Scientist: One arginine on our target, the DUF2087 domain-containing protein from Actinomycetes, sits among acidic side chains of the starting minibinder.

The target sequence is: MTRQALAGALADEGRRRVFAAVVLGAADPAEVAERAGLPPREVVTALRRLTDVGLLTDADGAYAVDEPRLRDLARTPRPTRPAEAPAETVLRTFVRDGVLVGLPAQRGRRRIVLEHIARRSFAPDTAYPERAVNDALRPWCASGGSDHVTLRRYLVDELLLTRDRGVYRRP

The binder starts as: MSLIEEELKKYGFLGLLDYDEEKGEIAFRLKNGNWLLAEVDEDTGKVAVFPANSSTLSEKTLKDIKELALKIYKEWKRERREQ

Folding the sequences together gives this model.
Amino acid sequence: MTRQALAGALADEGRRRVFAAVVLGAADPAEVAERAGLPPREVVTALRRLTDVGLLTDADGAYAVDEPRLRDLARTPRPTRPAEAPAETVLRTFVRDGVLVGLPAQRGRRRIVLEHIARRSFAPDTAYPERAVNDALRPWCASGGSDHVTLRRYLVDELLLTRDRGVYRRP
Amino acid sequence: MSLIEEELKKYGFLGLLDYDEEKGEIAFRLKNGNWLLAEVDEDTGKVAVFPANSSTLSEKTLKDIKELALKIYKEWKRERREQ
Repeated sequence: MTRQALAGALADEGRRRVFAAVVLGAADPAEVAERAGLPPREVVTALRRLTDVGLLTDADGAYAVDEPRLRDLARTPRPTRPAEAPAETVLRTFVRDGVLVGLPAQRGRRRIVLEHIARRSFAPDTAYPERAVNDALRPWCASGGSDHVTLRRYLVDELLLTRDRGVYRRP
Repeated sequence: MSLIEEELKKYGFLGLLDYDEEKGEIAFRLKNGNWLLAEVDEDTGKVAVFPANSSTLSEKTLKDIKELALKIYKEWKRERREQ
């Protein structure tokens, strides 16, 4: 988890409200929704995003702040990360012949794959209707390693695409 | 009872919380109190469920959730067109 990913996760007011609710002791989604004043779909999306970025843990619907992880992030940034796989290695593992073998479970590796897909599929600063996004993503999913709905959701969650009223844009 | 209520009865482990027809999103409550989101793609009939890697859901349960989500989405789209 990077400081930029952390900032991006909390840039949305709804996600801040959800995070605050959990900080104050709300543990299940119903209590979170009540305290945050948000509809269920927004709560589910926020809890997923906050858990994925590493701010929360999810133990069968019991959410909590991942305090050990936050303490790790508060330390001075390491100079160089020698254990992190090069992007080329990740892409060779998960992308073959222009098709996804599968999406990485580890978020850092998954973002590498998602960035590769976004860069090859969409022009920067260009608007696309949802159908065009689906058409662009579907070939990546030809081997069944993922599906274009999951892929589209992840691209938006990682801010590699923005969505506004059914129109998508690569920033 | 509506068609949607009859389908939900068949899947008694789920409670319907909310939906957004424009985004194709449906939120469900599980028996354990956790919530999940189903996103429906009308063009293909595919449904994605989030969190996708929940270890507490069997493949059969995920298939059932996806089928239900698609039925709900289609029924609400039909009702909107009839208005």

Colleague: That is target R41, salt-bridged to binder D18, D20 and E25. All structures and mutation effects here are computed, not measured. Each candidate is compared with the incumbent, the best binder so far.

Scientist: How do G33A and L36Q together affect affinity?

Colleague: Predicted affinity decreases. On the binder's third strand, G33 grazes target P29 and L36 grazes target V44. The candidate cannot be placed reliably, so its contacts are unknown, and neither mutation can be blamed alone.

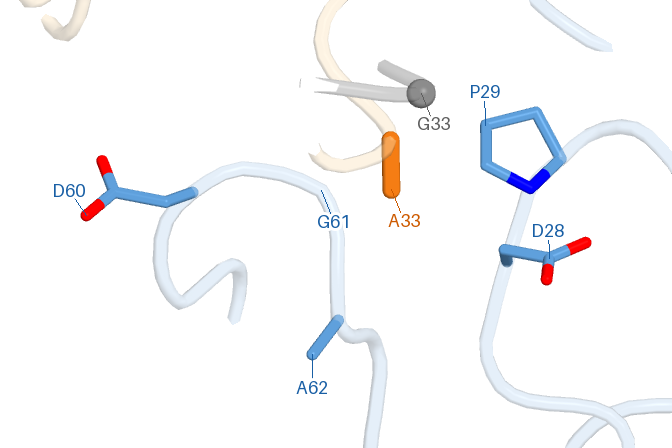
G33A overlaid on the earlier pose, with the old residue gray, the new one orange, and target residues including P29, D60 and G61 blue. The close-ups each come from a single predicted structure, whose polar contacts are dashed; the discussion ignores those that don't recur across predictions.

Scientist: With N53D, would the complex be more or less stable?

Colleague: Less stable, by prediction. This binder loop residue has no consistent target contact in the starting design, and the candidate's placement is uncertain, so contacts don't explain the loss.

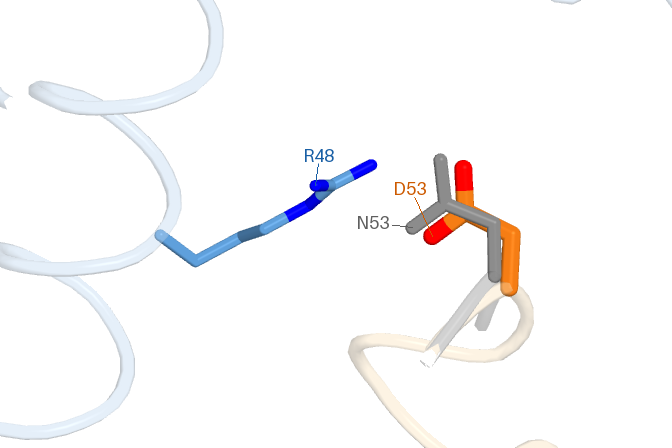
N53D overlaid on the earlier pose, with target R48.

Scientist: I'm considering ordering D18E with E22K. Does it bind better or worse?

Colleague: Worse; predicted binding drops. Binder D18 lies against target P40 and pairs with R41, while binder E22 brushes target R163 and R165. No reliable pose emerges. A longer acid might fit poorly, or lysine might repel those arginines.

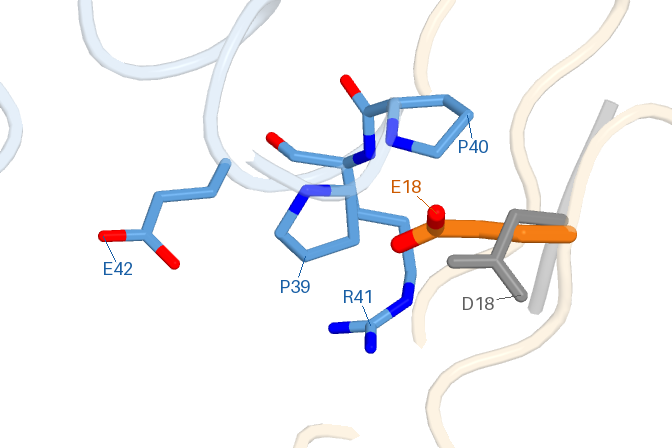
D18E overlaid on the earlier pose, near target P40 and R41.

Scientist: Could D20Y boost binding?

Colleague: No, it is expected to reduce binding. The new contacts are uncertain, but tyrosine lacks the charge for this first-strand aspartate's salt bridge to target R41, a plausible cause.

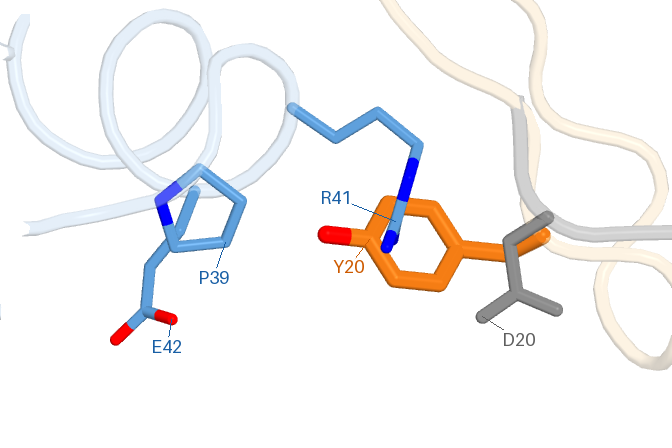
D20Y overlaid on the earlier pose, near target P39, R41 and E42.

Scientist: Would E5K with K23F disrupt binding?

Colleague: Yes, modelled binding suffers. Binder E5, in the first helix, has no stable target contact, whereas binder K23 rests against target R163 from a loop. The candidate has no dependable pose, and either mutation could be responsible.

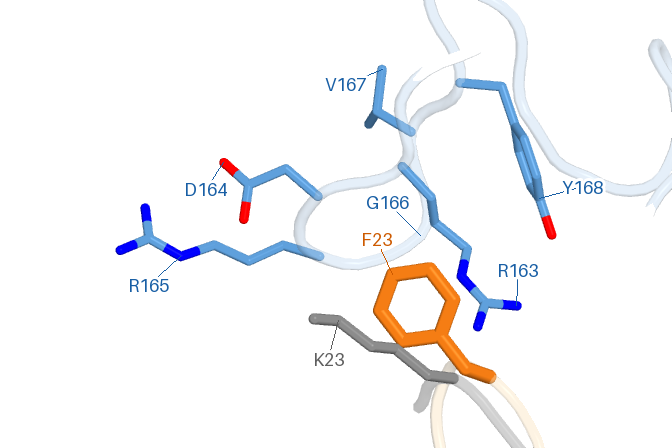
K23F with target R163 through Y168.

Scientist: What do L37F and N53A do to affinity?

Colleague: Computed affinity decreases. Binder L37 sits against target V44 from the third strand, while binder N53 has no regular partner. Phenylalanine may be too bulky, but paired mutations and an uncertain pose leave that open.

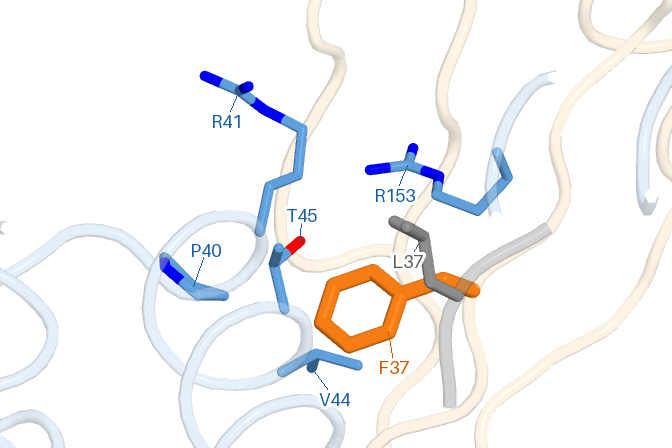
L37F overlaid on the earlier pose, near target R41, V44 and T45.

Scientist: Would K23A alone make the complex more or less stable?

Colleague: Less stable, the prediction says, and without a clear binding arrangement. Alanine is probably too short to lie against target R163 as the lysine does.

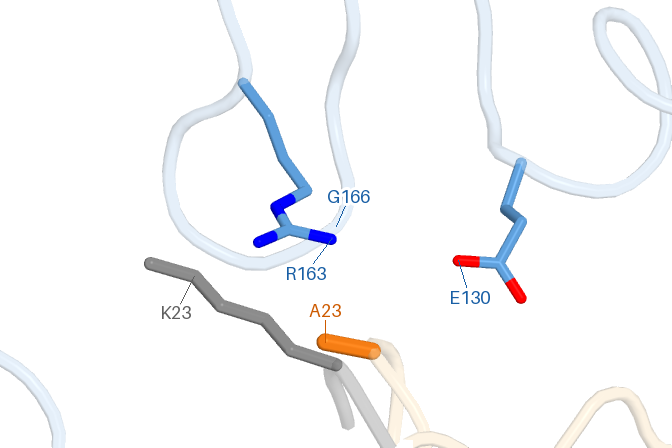
K23A with target E130, R163 and G166.

Scientist: If I order F13W, should I expect better or worse binding?

Colleague: Far better; predicted binding improves greatly, making this the incumbent. Neither ring consistently touches the target from this binder loop. Elsewhere, binder E22 gains a salt bridge to target R163 and backbone-mediated hydrogen bonds with R163 and G166, while binder N34 loses its contacts with target D58, G61 and Y63. The benefit may be indirect, through how the binder settles on the site.

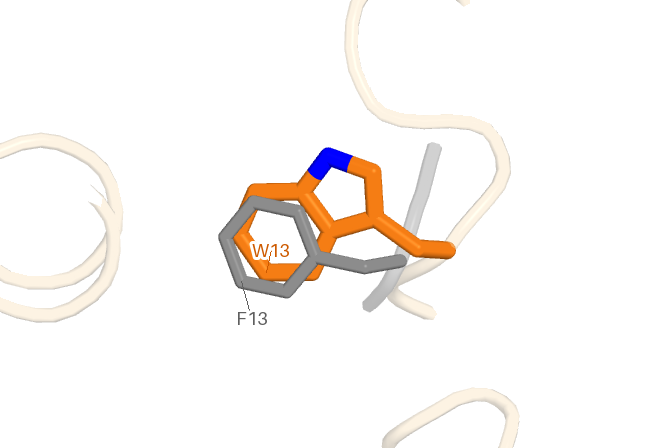
F13W, with no target residue close enough to draw.

Scientist: Could E25W with A48R strengthen binding?

Colleague: No, predicted binding falls sharply, leaving no trustworthy pose. Binder E25 bridges target R41 and R153, and binder A48 nestles against target V149. Removing an acid and adding an arginine may both be unwelcome on such a positive surface, as may the bulk.

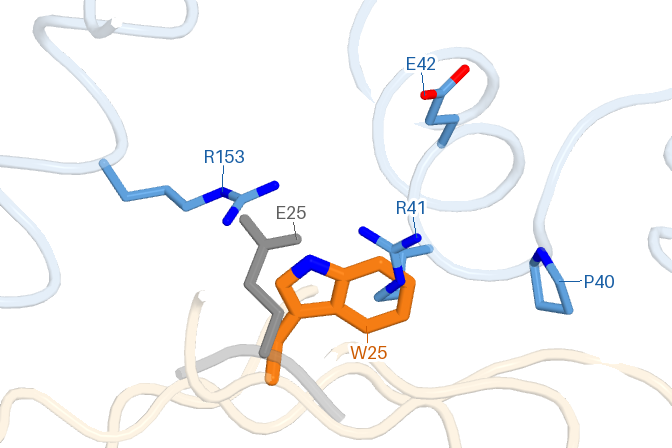
E25W overlaid on the earlier pose, near target R41 and R153.

Scientist: Would K23D with N53D disrupt binding?

Colleague: Yes, severely, according to the prediction. Binder K23 still leans on target R163, and in this incumbent binder N53 hydrogen-bonds to target D58 and touches D60 and G61. The new contacts are unresolved, but a short aspartate might lose the lysine's packing, and binder D53 might repel those target acids.

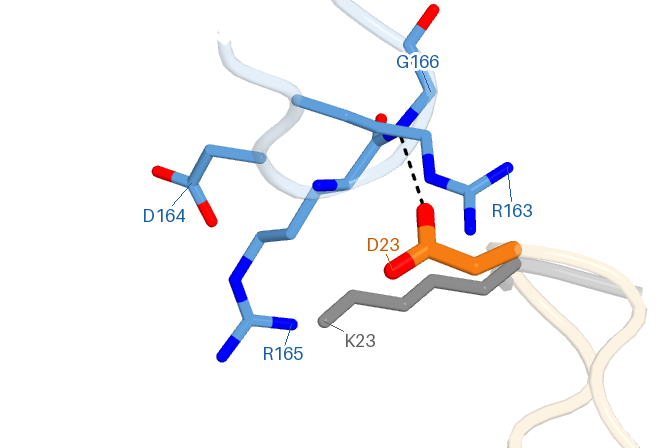
K23D with target R163 through G166.

Scientist: Evaluate the effect of L37K on affinity.

Colleague: Predicted affinity decreases steeply. Binder L37 now lies against target R41, so lysine could bring like charges together, though the candidate's placement is unclear. Alongside the earlier phenylalanine candidate, this suggests a preference for a medium-sized nonpolar side chain.

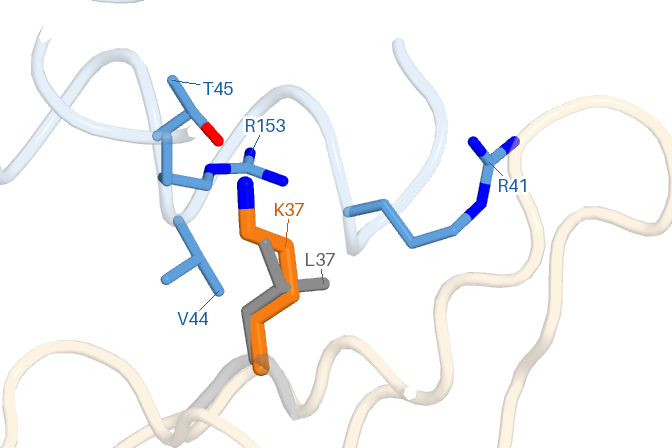
L37K overlaid on the earlier pose, near target R41, V44 and R153.

Scientist: If T44S and P51K went in, would the complex be more or less stable?

Colleague: More stable in the prediction, so both join F13W in the incumbent. Binder T44 rests on target H148, whereas serine only skims H148 and R138. Binder P51 has a backbone hydrogen bond to target R48, whereas lysine just brushes R48 and V44. Binder F50 and N53 also lose contacts, so the interface doesn't explain the gain, and neither mutation earns sole credit.

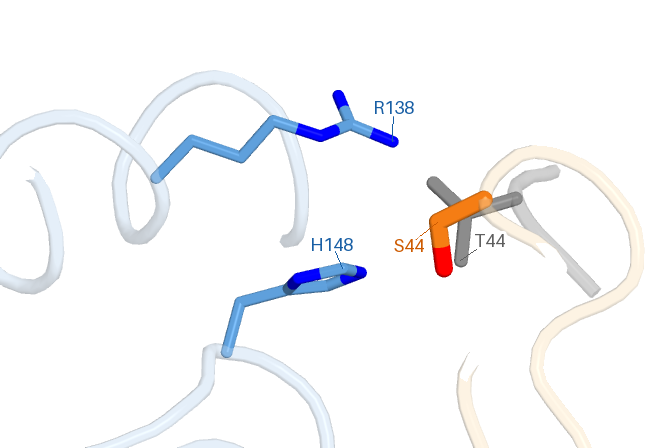
T44S with target R138 and H148.

Scientist: I'm weighing an order for D43E. Better or worse than the incumbent?

Colleague: Better; computed binding improves, and the mutation is kept. In this binder loop, aspartate pairs with target R131. Glutamate retains that salt bridge, adds another to target R138 and hydrogen-bonds to N134. Its extra reach apparently outweighs the nearby negative charge of target D135.

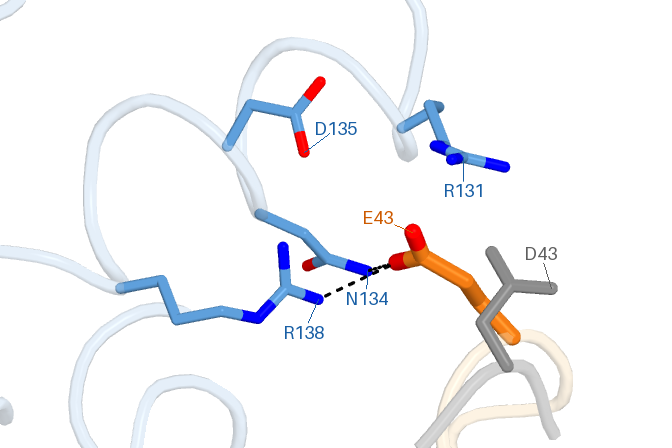
D43E with target R131, N134, D135 and R138.

Scientist: Could K23E boost binding?

Colleague: No, it is predicted to reduce binding. Glutamate keeps the packing against target R163, adds a salt bridge to it and hydrogen-bonds to target R165's backbone. However, binder A52 loses its backbone hydrogen bonds to target R48 and Y63. An attractive local charge pair may come at a cost elsewhere.

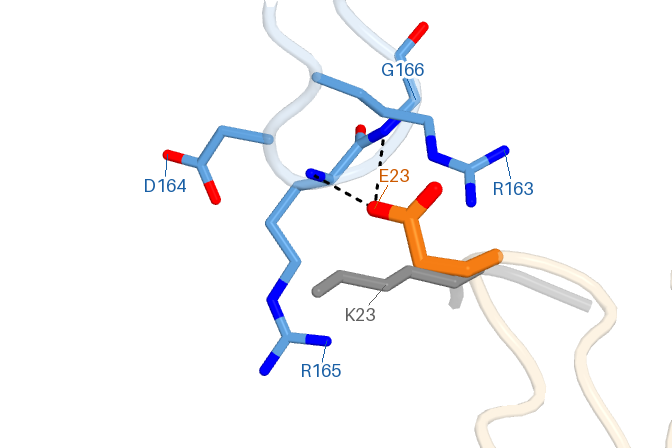
K23E with target R163 through G166.

Scientist: Would L36Y disrupt binding?

Colleague: Yes, modelled binding weakens. Both side chains only graze target V44. Binder S54 gains a backbone hydrogen bond to target D58, but binder N53 loses its bond to that residue, and binder A52 its bond to target R48. The larger ring may shift that loop.

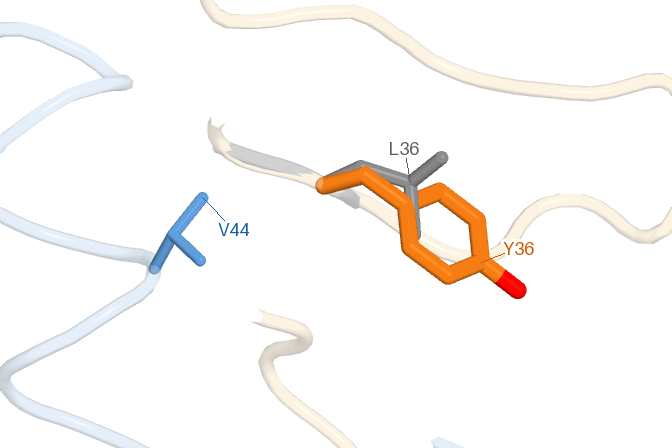
L36Y with target V44.

Scientist: How does T56K affect affinity?

Colleague: It has no discernible effect on predicted affinity, so the incumbent stays. Neither side chain keeps contact with the target from this binder loop, which fits the result.

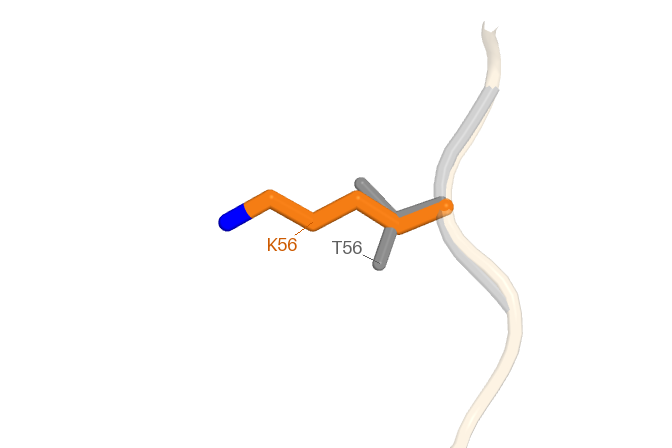
T56K, with no target residue near enough to show.

Scientist: Would A48V leave the complex more or less stable?

Colleague: Far less stable, as modelled. Both side chains meet target V149 from the binder's fourth strand. Binder N53 gains a backbone hydrogen bond to target Y63 but loses its bond to D58. Binder E43 also loses its salt bridge to target R131, and binder F50 its contact with target Y154. Branched valine may wedge apart a close fit.

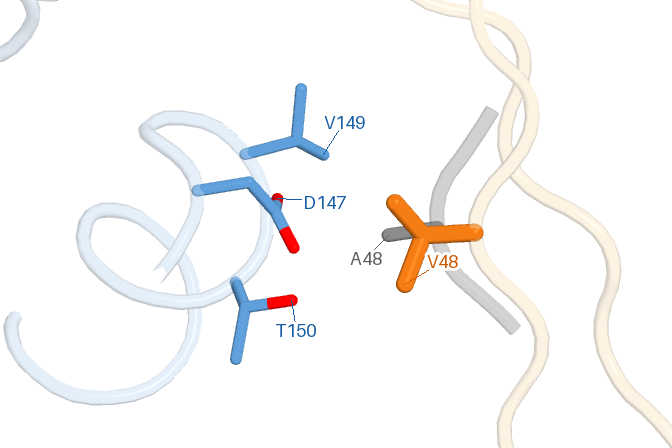
A48V with target D147, V149 and T150.

Scientist: Which design comes out best overall?

Colleague: The one carrying F13W, D43E, T44S and P51K. It is predicted to bind far better than the start, with a confidently modelled interface.

Its sequence is: MSLIEEELKKYGWLGLLDYDEEKGEIAFRLKNGNWLLAEVDEESGKVAVFKANSSTLSEKTLKDIKELALKIYKEWKRERREQ

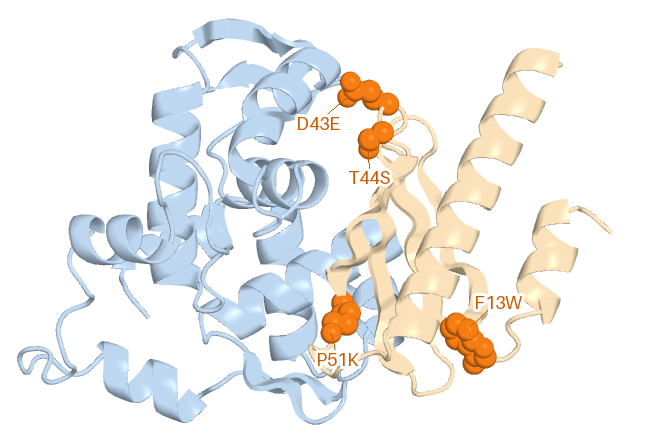
The final complex, with the target pale blue, the binder pale orange, and side chains that differ from the start as orange spheres.

Scientist: So what does this target want from a binder?

Colleague: The predictions favor acids that reach its arginines. Binder D18, D20 and E25 surround target R41, binder E22 meets target R163, and binder E39 pairs with target R152 and R153. At binder position 43, glutamate is long enough to span target R131 and R138.

They also favor closely fitted nonpolar packing: binder L37 against target R41 and V44, and a small alanine at binder position 48 against target V149. Binder W35 covers the target patch around P29, P40 and V44, and binder F50 meets target T150, R153 and Y154, though neither is mutated here. Tryptophan is preferred at binder position 13 despite lacking steady target contact, and binder S44 and K51 help as a pair.

The predictions argue against removing the acids around target R41, putting positive charge at binder position 37, or adding bulk at 36 or 48. They favor keeping binder N53 neutral beside target D58, and keeping binder K23, where even a new salt bridge comes with weaker predicted binding.